Q: The target is a DUF2508 domain-containing protein from Bacillota.

Target sequence: MTVGRRRGKNPRQEERQFLMEGVAQTRVLLNQAYAQFNLHSDPDLVESCVYEINALRSRYSYLVRQVKRLDASDEGLS

Starting nanobody sequence: EVQLVESGGGVVQPGGSLRLSCAASGFNFSRSLMYWYRQAAGIERELIASILSGPIIDYVDSVKGRFTISRDNSENTMYLQMNSLRAEDTGLYYCAKPKGGGIPFFGDDTDNVYWGQGTLVTVSS

In silico complex, binder last:
Amino acid sequence: MTVGRRRGKNPRQEERQFLMEGVAQTRVLLNQAYAQFNLHSDPDLVESCVYEINALRSRYSYLVRQVKRLDASDEGLS
Amino acid sequence: EVQLVESGGGVVQPGGSLRLSCAASGFNFSRSLMYWYRQAAGIERELIASILSGPIIDYVDSVKGRFTISRDNSENTMYLQMNSLRAEDTGLYYCAKPKGGGIPFFGDDTDNVYWGQGTLVTVSS
Repeated sequence: MTVGRRRGKNPRQEERQFLMEGVAQTRVLLNQAYAQFNLHSDPDLVESCVYEINALRSRYSYLVRQVKRLDASDEGLS
Repeated sequence: EVQLVESGGGVVQPGGSLRLSCAASGFNFSRSLMYWYRQAAGIERELIASILSGPIIDYVDSVKGRFTISRDNSENTMYLQMNSLRAEDTGLYYCAKPKGGGIPFFGDDTDNVYWGQGTLVTVSS
């Protein structure tokens, strides 16, 4: 029974929601960056897209790791 | 036409090693994100590793430190070096690539990828 769905989230649930929104946004940005990578022929523009993809991958990795940290704490309490 | 042909599967003892290859043709391999998936009997295909042109590489946790994905763009070939193999690694191994439009980057939409035929890896004593 998921009591409290109609109430505001506690701080931990708010953090998780914030992180999950970041994960979803970063996933969208990665898909767009990969599409841009495939549109360019110029070597400098292709390289620029690789840097952008790498930056987004780093942010994605961080966000996923933070969600896993929160979820691991929940499993340890259950 | 897009073709992906896996090879290198076989039977190996636990703790052993295998190297899989994926020969690719029909697209600009050097520009394509490439994936390895595996499928054990009765289970959905699992993304295990991905590589983009250059050193952009991702792994699922269960294979980190044991498997190494690589590519040789001059030979249009992707590789998967599998070390410290366990019985749970048994399955069909597929190479794959996204169909286009940059989706999916992480390969979690299996309806939007091109698949190879698969190569069988059996880890048994």

A: Every structure and binding outcome discussed here is computed rather than measured.

Q: Characterise the binding outcome of changing the nanobody with L33I, S53N and G101I.

A: Binding is predicted to be impaired. In the starting design, the binder's Leu33 makes a backbone hydrogen bond to target Tyr34, Gly101 grazes target Asn31, and Ser53 has no steady partner. The variant cannot be placed reliably on the target, so contacts do not explain the loss. The starting design remains the baseline, on which the next step is built.

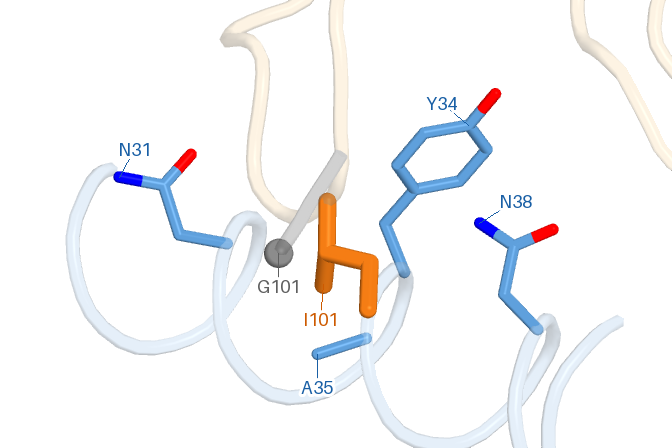
G101I with target Asn31, Tyr34, Ala35 and Asn38, showing the old residue in gray, the new in orange and the target's in blue. Only one of the repeated predictions is pictured each time, with dashes for its possible hydrogen bonds; the text goes by what most predictions agree on, which may be fewer bonds.

Q: Is a variant with L33I, P55S and G102K likely to gain or lose affinity?

A: Likely neither; predicted affinity holds, though the variant's pose is uncertain. In the baseline, binder Pro55 makes no lasting contact and Gly102 only brushes target Asn31 and Tyr34, so those positions may have little to lose. The changes are not kept.

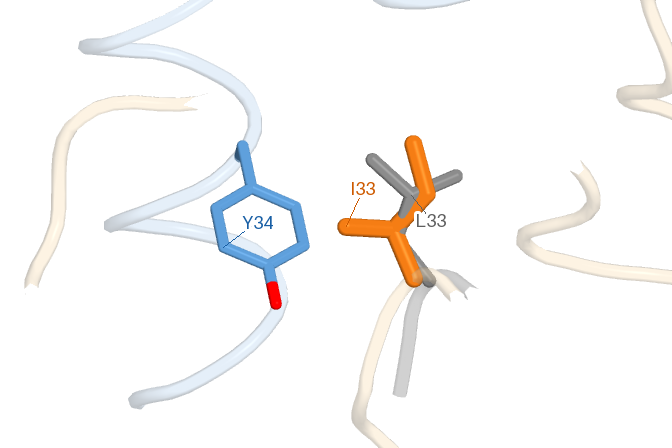
L33I beside target Tyr34.

Q: Tell me whether S32A, I103L and P104V together lose or gain affinity relative to the baseline.

A: Neither gain nor loss is predicted. The binder's new Val104 packs against target Leu30 and Tyr34 and makes a backbone hydrogen bond to Asn31, where proline had no steady contact. However, binder Leu103 only grazes target Asn31, against which isoleucine packed, and position 32 still just skims target Tyr34. These effects may cancel, and the baseline stays.

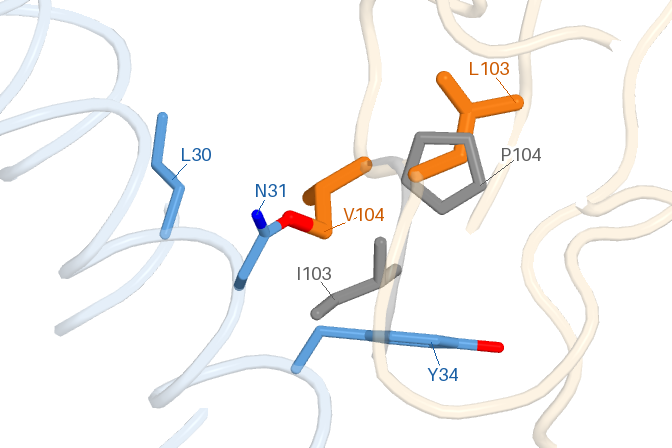
P104V and I103L with target Leu30, Asn31 and Tyr34.

Q: Could G101D, P104V and T110L cost the binder some of its grip?

A: No, the modelled grip stays about as before. Binder Asp101 lightly touches target Asn31 and Tyr34, while Val104 and Leu110, like their predecessors, find no steady partner. Binder Ile103 gains a backbone hydrogen bond to target Asn31 and packing on Tyr34, without evident benefit. Nothing is carried forward.

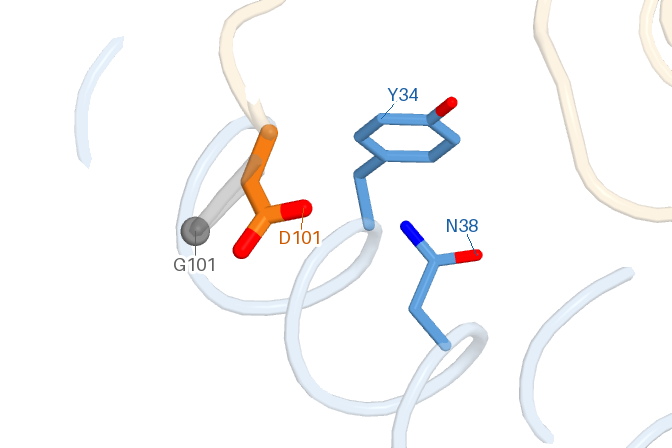
G101D with target Tyr34 and Asn38.

Q: What is the binding outcome of R31L alone?

A: Impaired binding is predicted. The binder's Arg31, in CDR1, lies against target Phe37 and hydrogen bonds to the backbone of His40. Leucine is hydrophobic, but its side chain cannot donate that bond. This may explain the loss, although the variant has no dependable pose. Arginine stays.

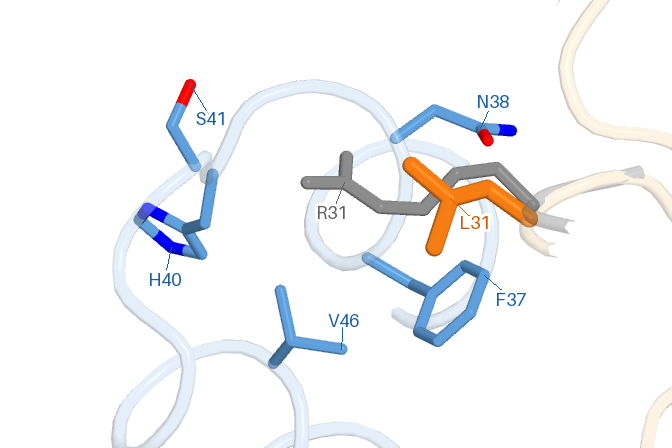
R31L, laid onto the earlier design's pose, with target Phe37, Asn38 and His40.

Q: Assess whether L52W is likely to gain or lose affinity.

A: It is predicted to lose affinity. Binder Leu52, in CDR2, nestles against target Tyr34 and Ile53. Tryptophan may be too bulky for that space, but there is no trustworthy pose to confirm a clash. Leucine is retained.

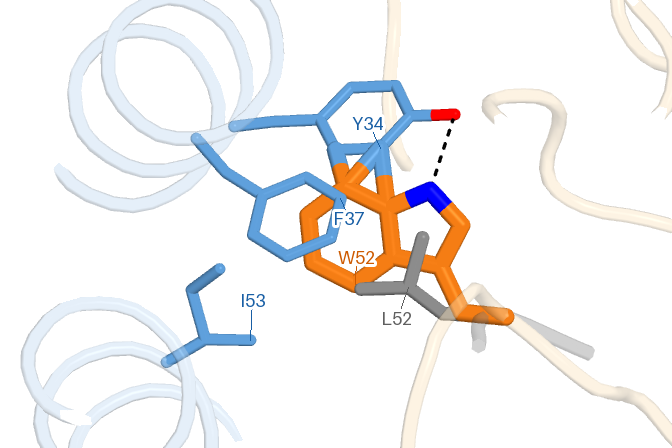
L52W with target Tyr34, Phe37 and Ile53.

Q: Does the variant with N28T, I57T and I103L lose or gain affinity against the baseline?

A: It loses predicted affinity and is set aside. In the baseline, binder Asn28 has no stable contact, Ile57 grazes target Arg57, and Ile103 rests on target Asn31. The variant's placement is unresolved, so the loss cannot be traced to one contact or change.

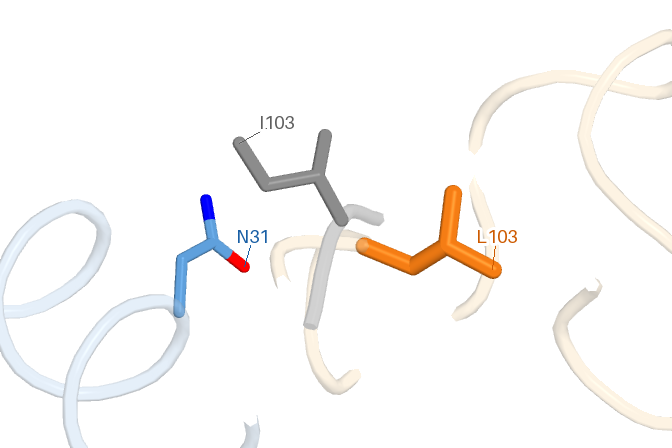
I103L beside target Asn31.

Q: Could R31S cost the binder some grip?

A: Yes, the predicted grip loosens, and the change is dropped. No reliable pose emerges, but serine is probably too short to both cover target Phe37 and reach the His40 backbone. Taken with R31L, this suggests that binder position 31 benefits from length and hydrogen bonding together.

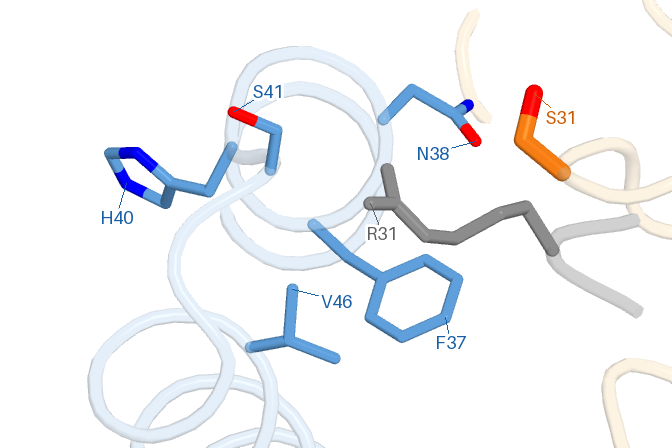
R31S with target Phe37, Asn38 and His40.

Q: Characterise binding after I57Y, P98D and F106L.

A: Computed binding is impaired, so the baseline stands. Binder Phe106 packs against target Tyr60, an aromatic pairing that leucine cannot reproduce. Binder Ile57 only brushes target Arg57, and Pro98 has no steady contact. With the variant's pose uncertain, any of these changes could be responsible.

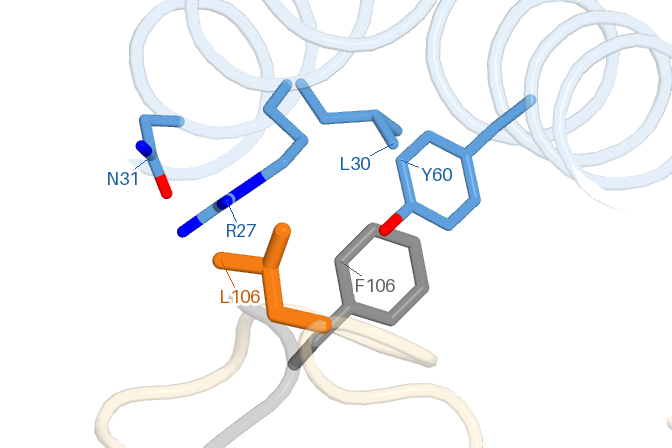
F106L with target Arg27, Leu30, Asn31 and Tyr60.

Q: Is combining L33I, L52W and I57Y likely to gain or lose affinity?

A: It is expected to lose affinity and is not kept. The variant has no convincing pose. L52W is unfavorable alone, so disturbing the binder's packing on target Tyr34 and Ile53 is a plausible cause, though the other changes may contribute.

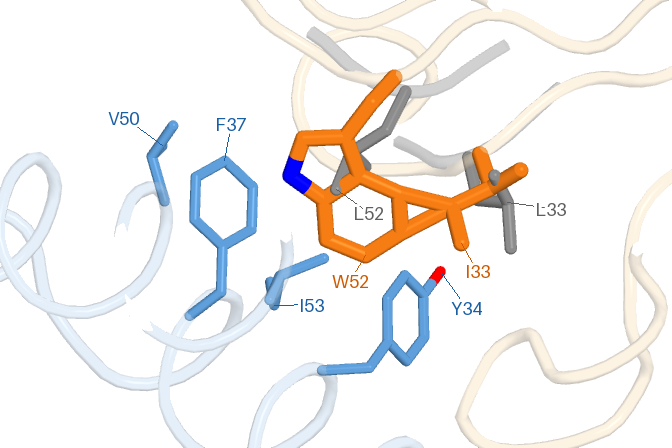
L52W and L33I with target Tyr34, Phe37, Val50 and Ile53.

Q: Tell me whether L33I, G101I and G102K together lose or gain affinity.

A: They give a large gain in predicted affinity. Binder Ile33 keeps the backbone hydrogen bond to target Tyr34 and now packs against that residue too. Binder Ile101 rests on target Ala35, offering a hydrophobic side chain where glycine had none, while Lys102 only grazes target Asn31. Further along CDR3, Ile103 gains a backbone hydrogen bond to target Asn31 and packing on Tyr34, and binder Phe105 reaches target Arg27.

Fuller coverage of this target helix probably helps. No single change earns the credit, since each appears in earlier combinations that bring no gain. All three enter the new baseline.

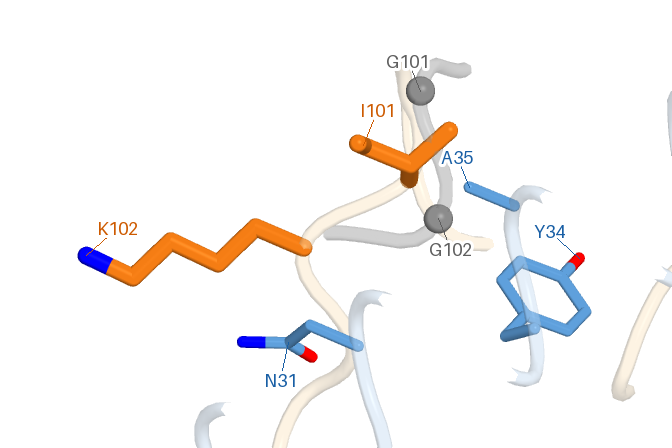
G101I and G102K with target Asn31, Tyr34 and Ala35.

Q: Could S53N, P55S and P104V cost this baseline some of its grip?

A: No, the modelled grip tightens. Binder Asn53 packs against target Phe37 and Val50, where serine only skimmed Val50. Binder position 55 trades light contact with target Asn54 and Arg57 for light contact with Val50, and Val104 has no steady partner. Meanwhile, binder Ile101 gains packing on target Tyr34 and Asn38, and Ile103 on target Leu30. Replacing the prolines may let the loops settle more closely, but no change is isolated. This variant becomes the baseline.

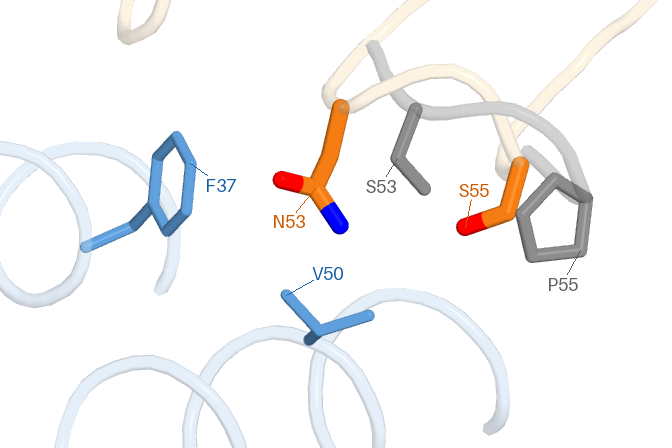
S53N and P55S with target Phe37 and Val50.

Q: What is the binding outcome of R31K, S32G and I33V?

A: Predicted binding is greatly impaired. In the baseline, binder Arg31 packs on target Phe37, hydrogen bonds to the backbones of Phe37 and His40, and bonds to Asn38 through its own backbone. Lysine keeps the charge but lacks arginine's broad hydrogen-bonding group, valine offers target Tyr34 less surface than isoleucine, and glycine may loosen CDR1. These remain inferences because the variant cannot be placed reliably. The baseline is unchanged.

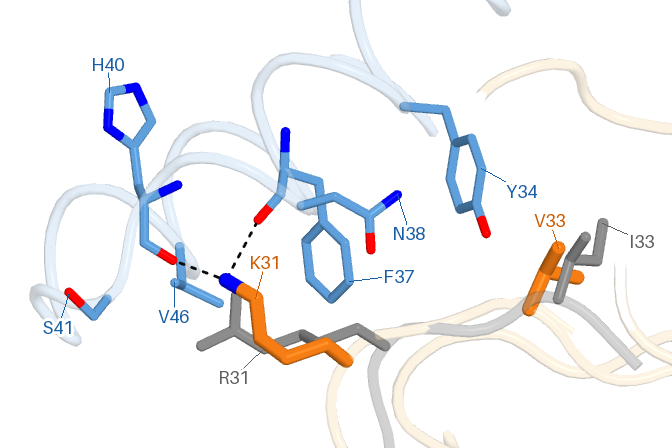
R31K and I33V with target Tyr34, Phe37, Asn38 and His40.

Q: Assess whether S30N, R31S and F105L are likely to gain or lose affinity.

A: A large loss is predicted, and none is kept. Binder Ser31 hydrogen bonds to target Asn38 but gives up arginine's hold on Phe37 and His40. Binder Asn30 grazes target Phe37 as serine did, and Leu105 keeps phenylalanine's partners, target Arg27, Leu30 and Tyr60. Binder Ile101 also loses its packing on target Tyr34 and Asn38, and Ile103 on target Leu30. R31S is the leading suspect, being unfavorable alone in an earlier step.

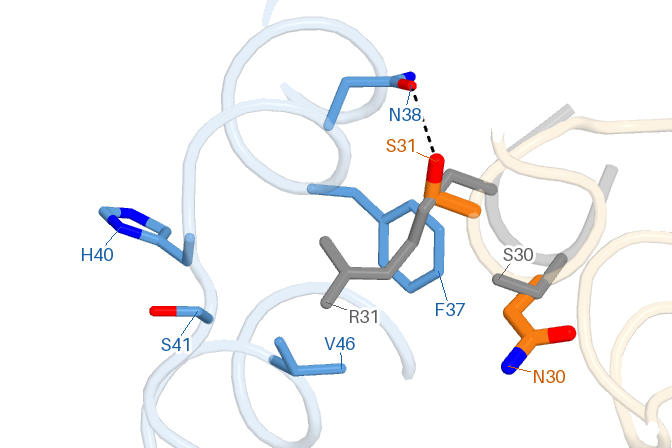
R31S and S30N with target Phe37, Asn38 and His40.

Q: Does P98A lose or gain affinity relative to the baseline?

A: It gains predicted affinity and joins the baseline. Neither proline nor alanine at binder position 98 contacts the target steadily, so the effect is presumably indirect, perhaps through the shape of CDR3. Binder Ile103 gains packing on target Asn31, yet Leu52 loses it on target Tyr34 and Ile53, and binder Asn53 on target Phe37. The contacts alone do not explain the gain.

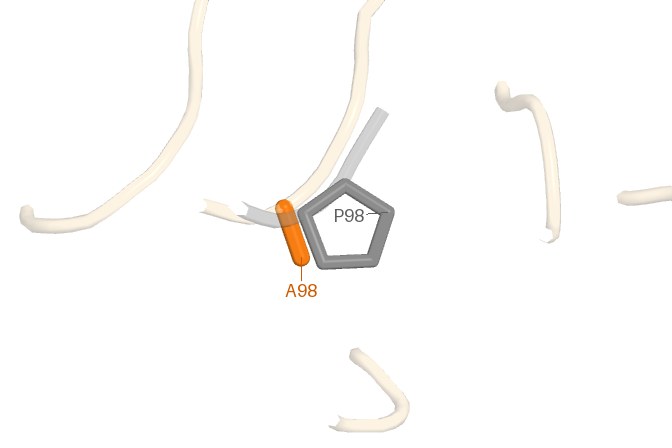
P98A, with no target residue close enough to be drawn.

Q: Could I57T, I101D and V113L cost the binder some grip?

A: Yes, the computed grip loosens. Binder Thr57 preserves the backbone hydrogen bond that Ile57 now makes to target Arg57, and position 113 still lacks a steady partner. Binder Asp101 packs on target Tyr34 and Asn38 as isoleucine did. Elsewhere, binder Arg31 gains a backbone hydrogen bond to target Tyr34, while Ile56 loses its packing on target Val50.

Partly burying a charge at position 101 may be costly. Aspartate appears tolerated in an earlier step, but there it replaces glycine and hardly meets the target. The baseline stays.

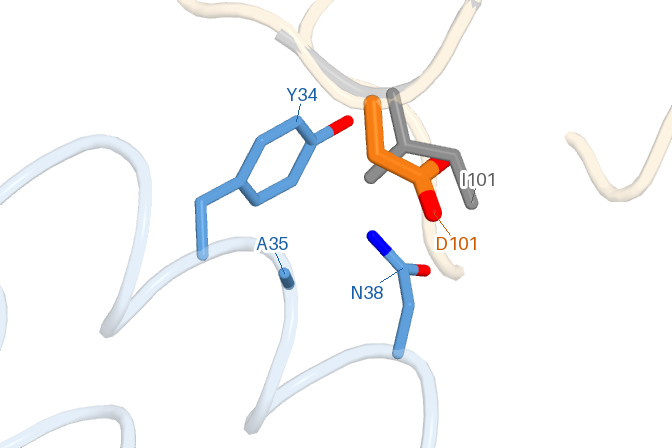
I101D with target Tyr34, Ala35 and Asn38.

Q: Characterise the binding outcome of S30F, N53Y and D58I.

A: Binding is predicted to be severely impaired. Isoleucine cannot form the salt bridge between binder Asp58 and target Arg57. The new aromatic rings might also crowd the interface where binder Ser30 brushes target Phe37 and Asn53 brushes target Val50. With no dependable pose and three changes at once, the cause stays open. All are discarded.

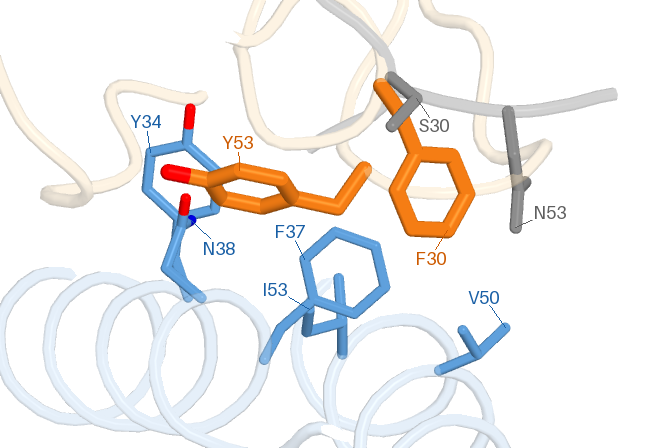
N53Y and S30F, laid onto the earlier design's pose, with target Tyr34, Phe37, Asn38, Val50 and Ile53.

Q: Is the variant with L52M, I56Q and I101Y likely to gain or lose affinity?

A: It is expected to lose affinity. Binder Met52 packs on target Ile53, whereas leucine now lies against Phe37. Binder Gln56 hydrogen bonds to target Asn54 and the Val50 backbone and packs on Asn54 and Arg57, but gives up isoleucine's hydrophobic contact with Val50 and Ile53. Binder Tyr101 adds target Ala35 to its partners, while Ile103 loses packing on target Asn31. Polar groups must shed water to bond, so the new hydrogen bonds may not repay the lost packing. The baseline is retained.

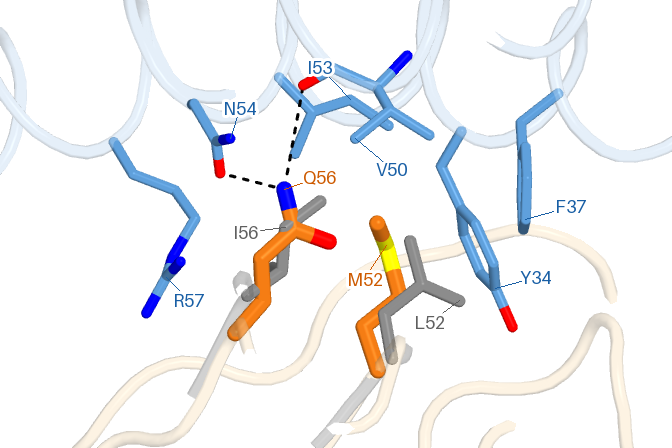
I56Q and L52M with target Phe37, Val50, Ile53, Asn54 and Arg57.

Q: Which design is best overall?

A: The one carrying L33I, S53N, P55S, P98A, G101I, G102K and P104V. It is predicted to bind far better than the start, with a confidently modelled interface.

Final sequence: EVQLVESGGGVVQPGGSLRLSCAASGFNFSRSIMYWYRQAAGIERELIASILNGSIIDYVDSVKGRFTISRDNSENTMYLQMNSLRAEDTGLYYCAKAKGIKIVFFGDDTDNVYWGQGTLVTVSS

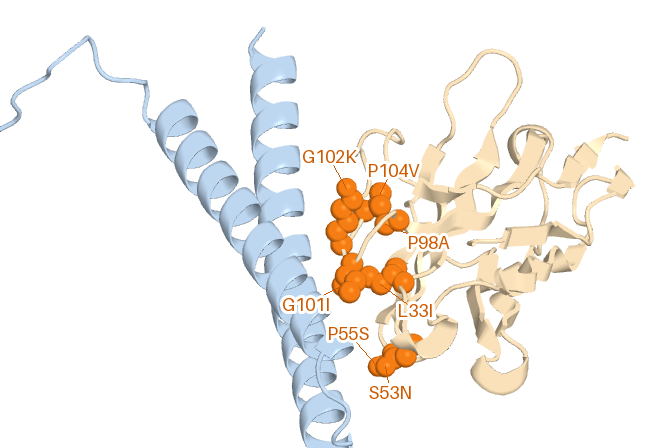
The whole final complex, with the target pale blue, the binder pale orange and side chains that differ from the start as orange spheres.

Q: What does this target want from a binder?

A: The predictions favor hydrophobic side chains along the target's helical stretch from Arg27 to Asn38. Binder Ile33, Ile101 and Ile103 gather around target Tyr34, with backbone hydrogen bonds from Ile33 to Tyr34 and from Ile103 to target Asn31. Binder Phe105 covers target Arg27, Leu30 and Tyr60. In CDR2, medium-sized aliphatic residues are favored: Leu52 against target Phe37, and Ile56 against target Val50, Ile53 and Arg57.

Around that packing, they favor binder Arg31 reaching the backbone of target Phe37 and His40, and acidic partners for the target's arginines: binder Asp58 for Arg57 and Asp108 for Arg27. Alanine is preferred to proline at binder position 98, despite having no steady contact.

They argue against shortening binder Arg31 to leucine or serine and against tryptophan at 52. Less certainly, since those changes come in groups, they discourage removing Asp58 or replacing Ile56 or Ile101 with polar residues. Combinations matter too, as the same change can appear in both a predicted loss and a large predicted gain.